Interviewer: The target is a DUF4202 domain-containing protein from Pseudomonadota, and the stretch used here may be one domain of it. Target sequence: MNRQCFDKAKALIDAANCEDPNREISEGKDWPKELLYSRRMSEMLERYAPDADDVMKLAVSAQHIQRWKSPRSDYPMDRKGYHQWRAELNKFHADTVADLLAKAGYENTFIARIMLIPV
The binder is a minibinder of 80 residues. Starting design: SESVLEQIVRIIVEHADDAEDLIQKVRLMIVIIRKYLKGKFKKFLRELARDVKKIVKDYFPPDEVEKIKKFLKKQLEKAQ

Here is the predicted structure of the unmutated complex.
């Protein structure tokens, strides 16, 4: 596994989530909301699955990538609206994460493995 | 003070847009952790379900809480 690609991918995911205009206070510090979520989910993975591979680590770090760009409230607040939202969210997530992983230097075969993990 | 699992559950609940989104987040956590937490998965799932049921009452109206409880019951039944 390429450590430099992993570190760059984590940095690109974090930078994307740092753009979050929404803020949250945690441990006395002001955080971009989606950056904090990504950090907490990565901490969860480390605690319960310390043997997880880089595919799973990146999938979890990026699972909520830039979620503010696809607000649930833009869709009808019913079951049909939820499924419409999920469809558009899945497309946005796939496009965004694949682009960041390619920029980090990952090959398409690695990127495809991450795309198989649900969001 | 809350346990580590309670803290993780609270963050997931606080970031969920509605009950269906919460269910998806919890389902993903279950799928991921099941792959790695072999013989202790049933215990983890019981504790997760307990903490989710406790915490969602503060964030969702009763009809949405019931949807979440039904989902958790199905997950616990599958693990039996």
């Amino acid at each position: 596994m390429n450590r430099q690609c992993f570190d760059k991918a984590k940095a690109l995911i974090d930078a994307a989530n740092c753009e979050d205009p929404n803020r949250e206070i945690s441990e006395g510090k002001d955080w971009p909301k989606e950056l904090l979520y990504s950090r907490r989910m990565s901490e969860m993975l480390e605690r319960y699955a310390p043997d997880a591979d880089d595919v799973m680590k990146l999938a979890v770090s990026a699972q909520h990538i830039q979620r503010w760009k696809s607000p649930r409230s833009d869709y009808p607040m019913d079951r049909k609206g939820y499924h419409q939202w999920r469809a558009e969210l899945n497309k946005f997530h796939a496009d965004t994460v694949a682009d960041l992983l390619a920029k980090a230097g990952y090959e398409n075969t690695f990127i495809a493995r991450i795309m198989l993990i649900p969001v | 003070s809350e346990s580590v699992l309670e803290q993780i559950v609270r963050i997931i609940v606080e970031h969920a847009d509605d009950a269906e989104d919460l269910i998806q987040k919890v389902r993903l956590m279950i799928v991921i952790i099941r792959k790695y937490l072999k013989g202790k998965f049933k215990k983890f799932l019981r504790e997760l379900a307990r903490d989710v049921k406790k915490i969602v009452k503060d964030y969702f109206p009763p009809d949405e809480v019931e949807k979440i409880k039904k989902f958790l019951k199905k997950q616990l039944e599958k693990a039996q």
Where on the target does it sit?

Designer: On a surface built mostly from helices. Tyr37, Arg40, Met41, Met44 and Tyr48 of the target run along one side, facing helix 1 of the binder. Met56, Val60, Gln63, His64 and Arg67 lie across from helix 2, with Tyr82, Trp85 and Arg86 close by. Loops add Ala49, Ala52 and Asp53 at one edge and Ile117, Pro118 and Val119 at another. So the site mixes greasy patches with charged and polar spots. All of this, structures and outcomes alike, comes from a computed model: likely, but never tested by measurement.

Interviewer: The first step is V31F, on helix 2. Does the variant retain, exceed or fall short of the predicted binding of the running best, which for now is the starting design?

Designer: It is predicted to exceed it, so V31F is carried forward. The binder's Val31 has no steady contact with the target. Phe31 rests against the target's Met56, Ile117 and Pro118. The likely reason is size: a large aromatic side chain reaches a nonpolar patch that valine leaves alone. Elsewhere, the binder's Asp17 gives up its contact with Arg72 and forms a salt bridge with Arg67.

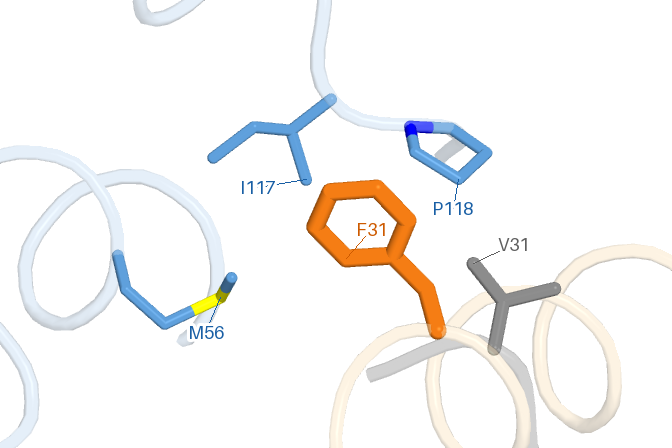
V31F, with the old side chain in gray, the new one in orange and the target's Met56, Ile117 and Pro118 in blue. Throughout, dashed lines are the polar contacts of just the one model drawn; a bond that most other predictions lack is treated as absent in the text.

Interviewer: Next is E20D, at the start of helix 2. Would it hurt how this binder sticks to the target?

Designer: No, likely no real effect, so the running best stays as it is. Glu20 lies against the target's Tyr82, and Asp20 hydrogen-bonds to that same tyrosine. Both side chains carry a negative charge, which probably explains why so little changes.

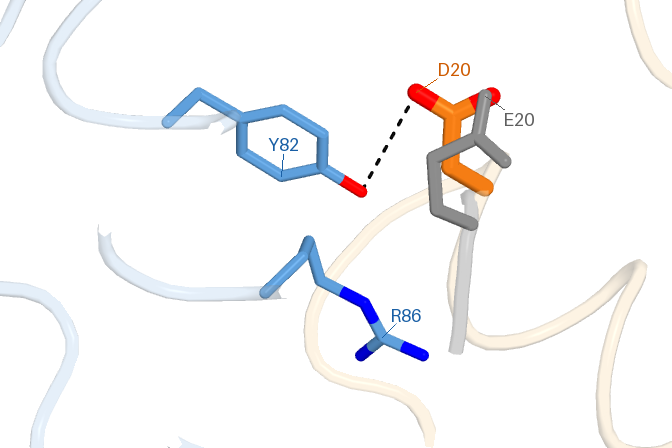
E20D beside the target's Tyr82 and Arg86.

Interviewer: The following step pairs D17R, in the loop between helices 1 and 2, with L28E on helix 2. What happens to binding?

Designer: It likely goes down, and by a lot; neither substitution is kept. In the running best, Asp17 forms a salt bridge with the target's Arg67 and touches Trp85, while Leu28 lies against Gln63. For the variant, the model settles on no placement it can trust, so there are no new contacts to read. One plausible problem is charge, since Arg17 would bring a positive group towards Arg67. The two substitutions came together, though, so the blame can't be divided.

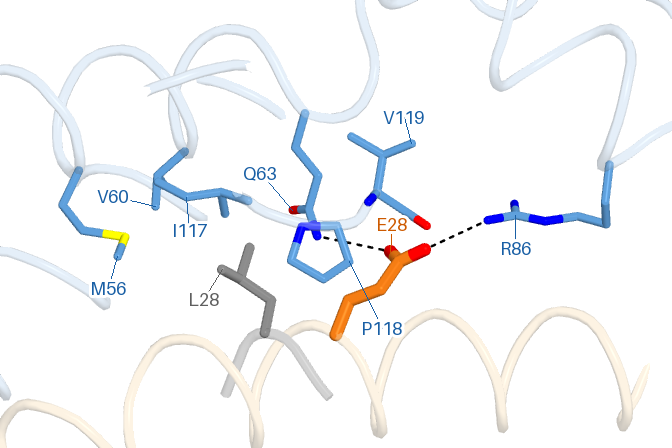
L28E, with the target's Met56, Val60, Gln63, Arg86, Ile117, Pro118 and Val119.

Interviewer: Then I12N, on helix 1. Does it favour binding or disfavour it?

Designer: It is predicted to favour it, and Asn12 joins Phe31 in the running best. Ile12 touches only the target's Met41. Asn12 keeps that contact, adds Tyr37 and hydrogen-bonds to Tyr37 as well. A polar side chain probably suits this spot because the tyrosine offers it a polar partner. The gain comes despite some losses: Glu20 leaves Tyr82, Lys25 leaves His64 and Met29 leaves Met44.

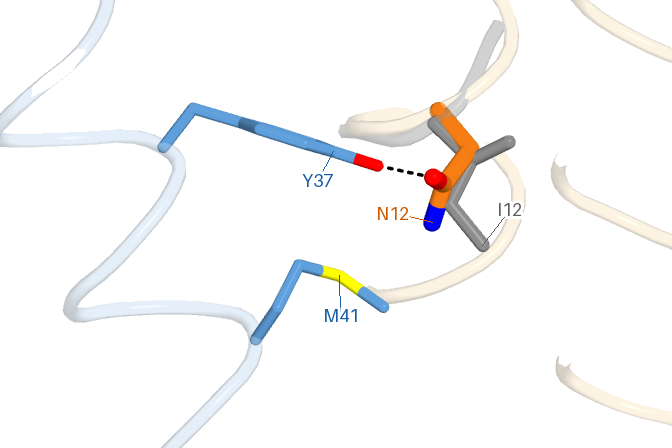
I12N beside the target's Tyr37 and Met41.

Interviewer: Y36M comes next, towards the end of helix 2. Does it retain, exceed or fall short of the running best?

Designer: It is predicted to fall far short, so Tyr36 stays. Tyr36 sits against the target's Ala49, Ala52 and Met56, and Met36 keeps the two alanines but loses Met56. Methionine has neither the aromatic ring nor the hydroxyl of tyrosine, which may be what costs it. Contacts also shift at a distance: Asp18 loses a hydrogen bond to Tyr82 and Val4 lets go of Arg47, although Leu5 picks up Tyr48.

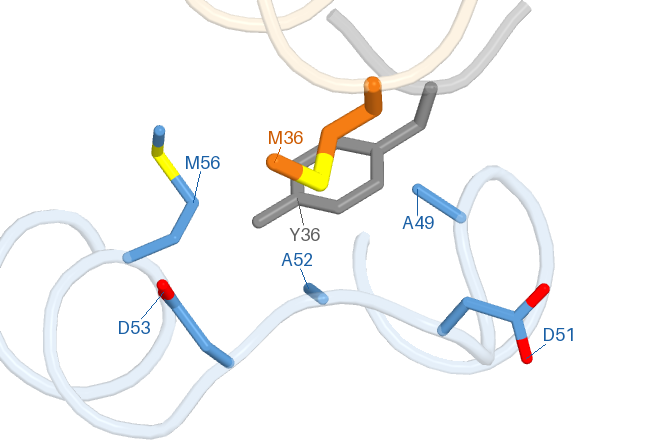
Y36M, with the target's Ala49, Asp51, Ala52, Asp53 and Met56.

Interviewer: Now D21W, on helix 2. Would this one hurt?

Designer: Yes, it's predicted to hurt badly, and it is dropped. Asp21 makes a salt bridge with the target's Arg67 and a hydrogen bond to His64. Trp21 rests on His64 and Trp85 instead. The model gains aromatic contact, but the negative charge that answered Arg67 is gone, and that is the likeliest cause.

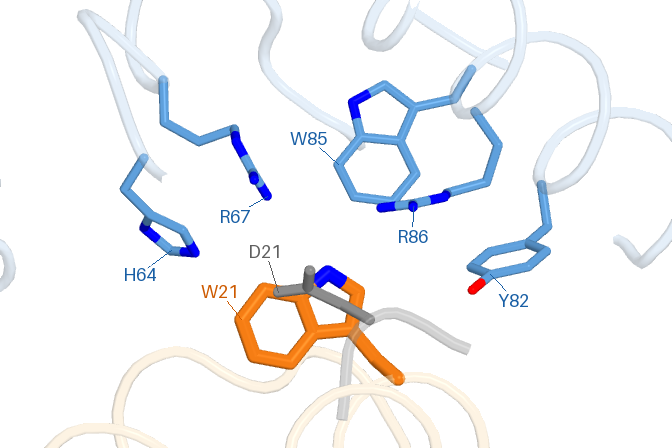
D21W among the target's His64, Arg67, Tyr82, Trp85 and Arg86.

Interviewer: The next step combines E20D with Y36M. What happens to binding in that variant?

Designer: It likely goes down, again by a large margin, so the running best is unchanged. Glu20 now touches the target's Arg86, and Asp20 moves to Tyr82. Met36 again keeps Ala49 and Ala52 and loses Met56. Asp17 also loses its salt bridge with Arg67. E20D alone made little difference on an earlier background, while Y36M alone was predicted to do great harm, so the loss of Tyr36 is the better suspect.

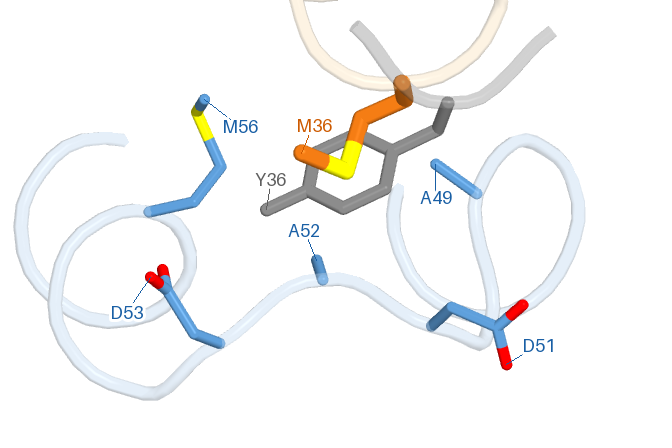
Y36M from the paired variant, with the target's Ala49, Asp51, Ala52, Asp53 and Met56.

Interviewer: Then N12Q on helix 1, together with R27K on helix 2. Do they favour binding or disfavour it?

Designer: They are predicted to disfavour it, and neither is kept. Gln12 still hydrogen-bonds to the target's Tyr37 and still meets Met41, but it no longer rests against Tyr37. At position 27, arginine and lysine alike are only marginally in touch with Pro118. These small differences don't clearly explain the drop, and the pair can't be separated.

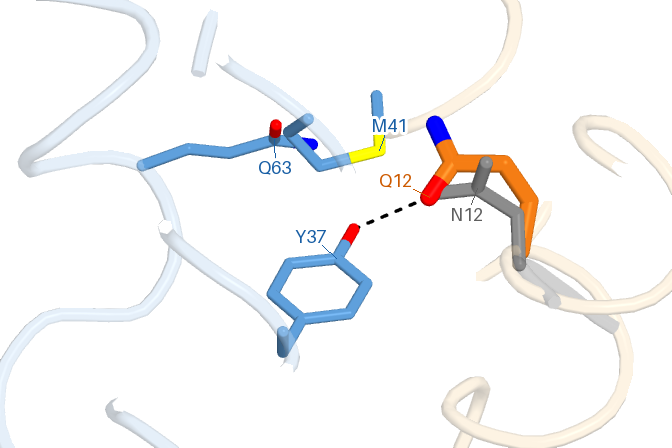
N12Q beside the target's Tyr37, Met41 and Gln63.

Interviewer: K54R, on helix 3. Does it retain, exceed or fall short of the running best?

Designer: It is predicted to retain it, with no gain to carry forward. Neither Lys54 nor Arg54 has a steady contact with the target, and both are positively charged, so a neutral result is unsurprising. The one change noted is remote: Asp17 loses its touch on Trp85.

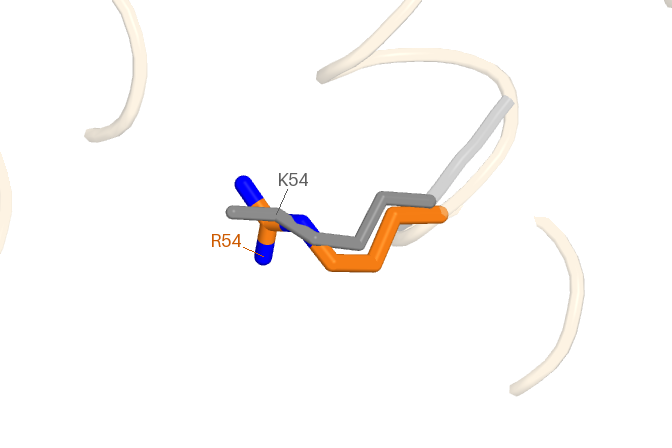
K54R, where no target residue is close enough to be drawn.

Interviewer: L28Y returns to position 28 on helix 2. Would it hurt?

Designer: No, likely no real effect, and Leu28 remains. Leu28 touches the target's Gln63 and Val119, whereas Tyr28 touches Met41, Gln63 and Pro118. The whole binder shifts a little in the model. Leu5 gains Tyr48 and Ile11 gains Leu36, while Val4 and Ile8 lose Tyr48 and Asn12 loses Met41. The gains and losses may simply cancel.

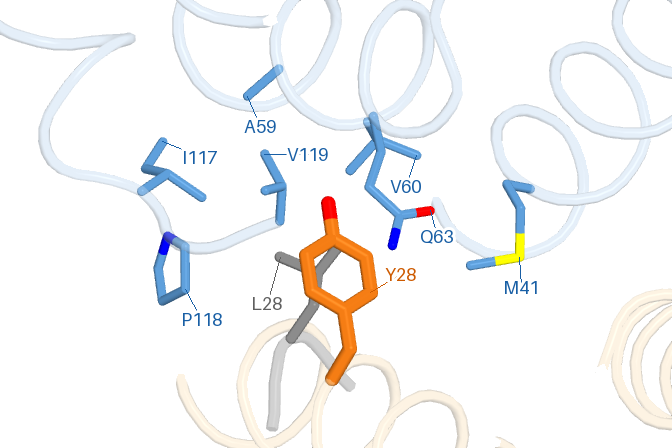
L28Y, with the target's Met41, Ala59, Val60, Gln63, Ile117, Pro118 and Val119.

Interviewer: Back to position 36 with Y36L. What happens to binding?

Designer: It likely goes down, so Tyr36 stays again. Leu36 holds on to the target's Ala49 and Met56 but loses Ala52. The binder shifts here much as it does with L28Y, which came out neutral, so the shift alone is a poor explanation. As with methionine, the missing aromatic ring and hydroxyl are a reasonable guess.

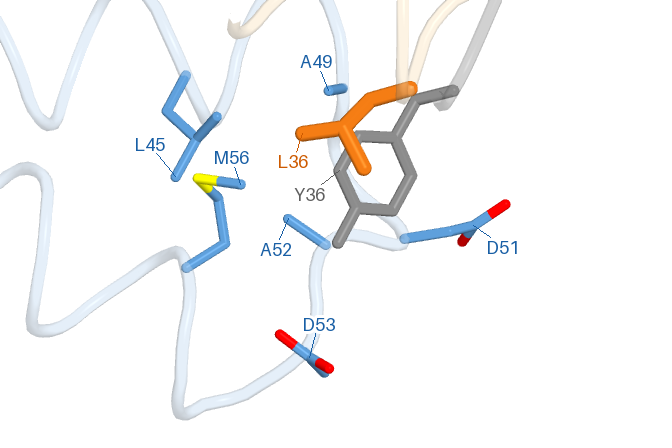
Y36L, with the target's Leu45, Ala49, Asp51, Ala52, Asp53 and Met56.

Interviewer: I32F, also on helix 2. Does it favour binding or disfavour it?

Designer: It is predicted to disfavour it strongly, and Ile32 is kept. The contacts at this position don't explain why. Ile32 touches the target's Leu45 and Met56, and Phe32 touches both and adds Val60. The only loss noted is Phe44 on helix 3 leaving Tyr48. Perhaps the bulkier ring is too large for this place, but that is a guess.

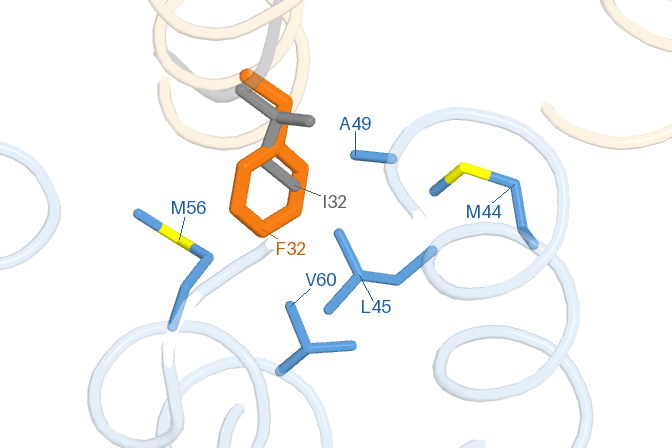
I32F, with the target's Met44, Leu45, Ala49, Met56 and Val60.

Interviewer: H15L, near the end of helix 1. Does it retain, exceed or fall short of the running best?

Designer: It is predicted to fall far short, so His15 stays. His15 is busy: it touches the target's Lys33, Glu34, Tyr37 and His64, and hydrogen-bonds to Glu34 and His64. Leu15 keeps only Tyr37. A nonpolar side chain can't replace those hydrogen bonds, which probably accounts for much of the loss.

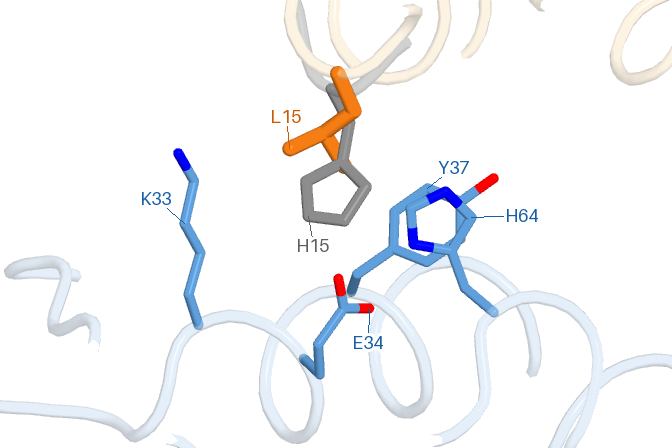
H15L beside the target's Lys33, Glu34, Tyr37 and His64.

Interviewer: N12M tries another side chain at position 12. Would it hurt?

Designer: No, likely no real effect, so Asn12 remains. Met12 gives up the hydrogen bond and the contact with the target's Tyr37, keeping only Met41. In exchange, Ile11 gains Met41, Lys25 gains His64 and His15 hydrogen-bonds to Glu24. Those gains may offset the loss. The result also warns against treating the Tyr37 hydrogen bond as indispensable.

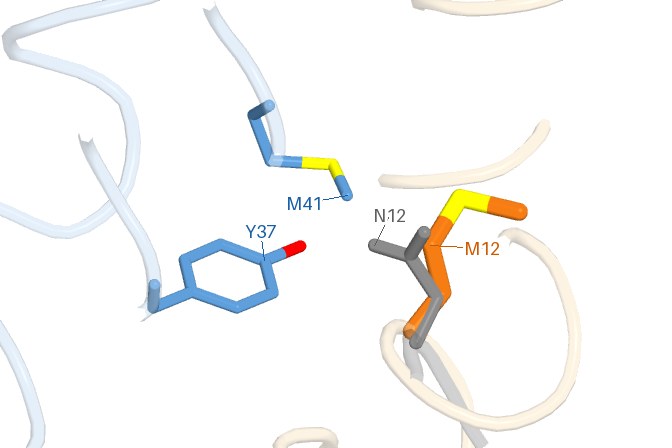
N12M beside the target's Tyr37 and Met41.

Interviewer: L5R, near the start of helix 1. What happens to binding?

Designer: It likely goes down, and Leu5 is retained. The backbone of Leu5 hydrogen-bonds to the target's Tyr48, whereas Arg5 is barely within reach of that residue. Leu37 also leaves Tyr48, and Asp18 loses its hydrogen bond to Tyr82. A long, charged side chain is probably a poor substitute for a nonpolar one here.

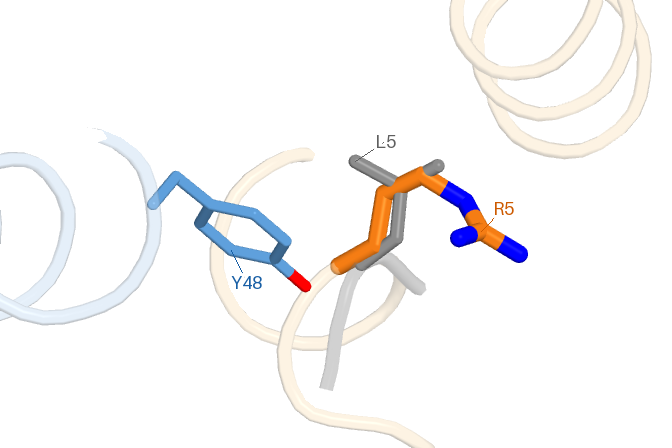
L5R beside the target's Tyr48.

Interviewer: The next step joins K25M on helix 2 with L37K in the loop after it. Do they favour binding or disfavour it?

Designer: They are predicted to favour it, and both enter the running best. Lys25 hydrogen-bonds to the target's Tyr37 and His64; Met25 gives that up and lies against both. Leu37 touches Tyr48, and Lys37 keeps that contact while its side chain hydrogen-bonds to the backbone of Tyr48. Leu5 also regains Tyr48, and Ile8 and Ile11 reach Met41. The new hydrogen bond is one plausible contributor, but nothing here shows which substitution matters more.

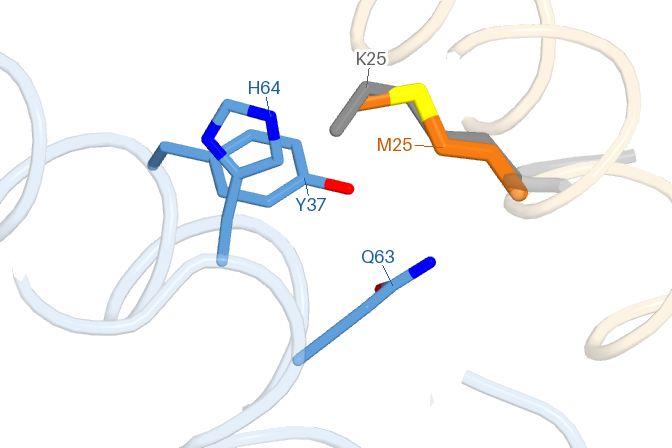
K25M, with the target's Tyr37, Gln63 and His64.

Interviewer: E20P and F31L, both on helix 2, are made together. Does the variant retain, exceed or fall short of the running best?

Designer: It is predicted to retain it, so neither is adopted. Glu20 touches the target's Arg86, while Pro20 is only loosely near Arg86 and Tyr82. Leu31 keeps Met56 and Ile117 but loses Pro118. Leucine is still nonpolar, which may be why the patch tolerates it, and Arg27 picks up Pro118.

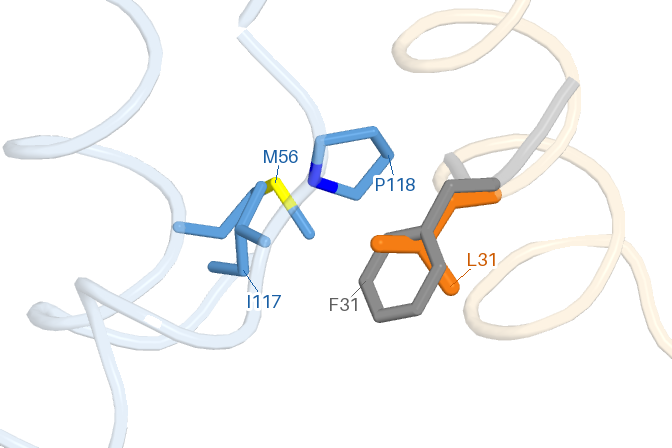
F31L beside the target's Met56, Ile117 and Pro118.

Interviewer: Which design stands at the end?

Designer: The one carrying V31F, I12N, K25M and L37K, which is predicted to bind far better than the starting design. Final design: SESVLEQIVRINVEHADDAEDLIQMVRLMIFIIRKYKKGKFKKFLRELARDVKKIVKDYFPPDEVEKIKKFLKKQLEKAQ

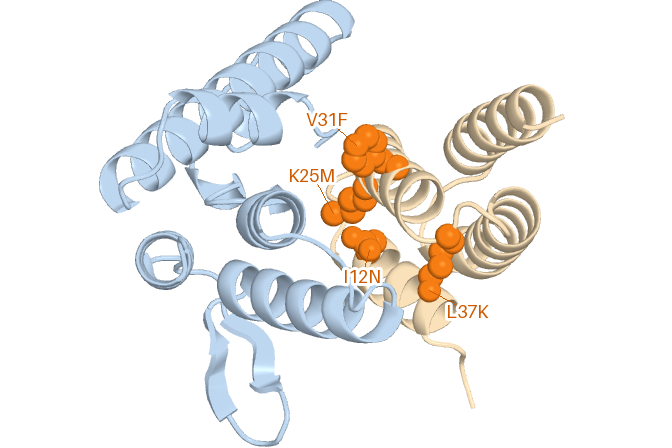
The whole final complex, with the target in pale blue, the binder in pale orange and the side chains that differ from the start as orange spheres.

Interviewer: So what does this target want from a binder?

Designer: The predictions favour nonpolar side chains where the target is greasy. At position 31, phenylalanine beats valine against Met56, Ile117 and Pro118; leucine looks tolerable, though it was tried only alongside E20P. Position 5 favours leucine over arginine near Tyr48. Position 32 favours isoleucine, and phenylalanine is best avoided there even though its contacts look good. Position 28 accepts leucine or tyrosine; glutamate is doubtful, having been tried only with D17R.

Polar groups matter at particular places. Aspartate at 21 should stay to face Arg67, and tryptophan is no replacement. Asp17 also pairs with Arg67, so a positive charge there looks risky, though that was never tested alone. Histidine at 15 serves Glu34 and His64 in a way leucine does not. Tyrosine at 36 is favoured over both methionine and leucine beside Ala49, Ala52 and Met56.

Position 12 is subtler: asparagine beats isoleucine, methionine does about as well as asparagine, and glutamine did worse only in company with R27K. Methionine at 25 and lysine at 37 are favoured as a pair. Positions 20 and 54 seem forgiving of the changes tried, so effort is better spent elsewhere.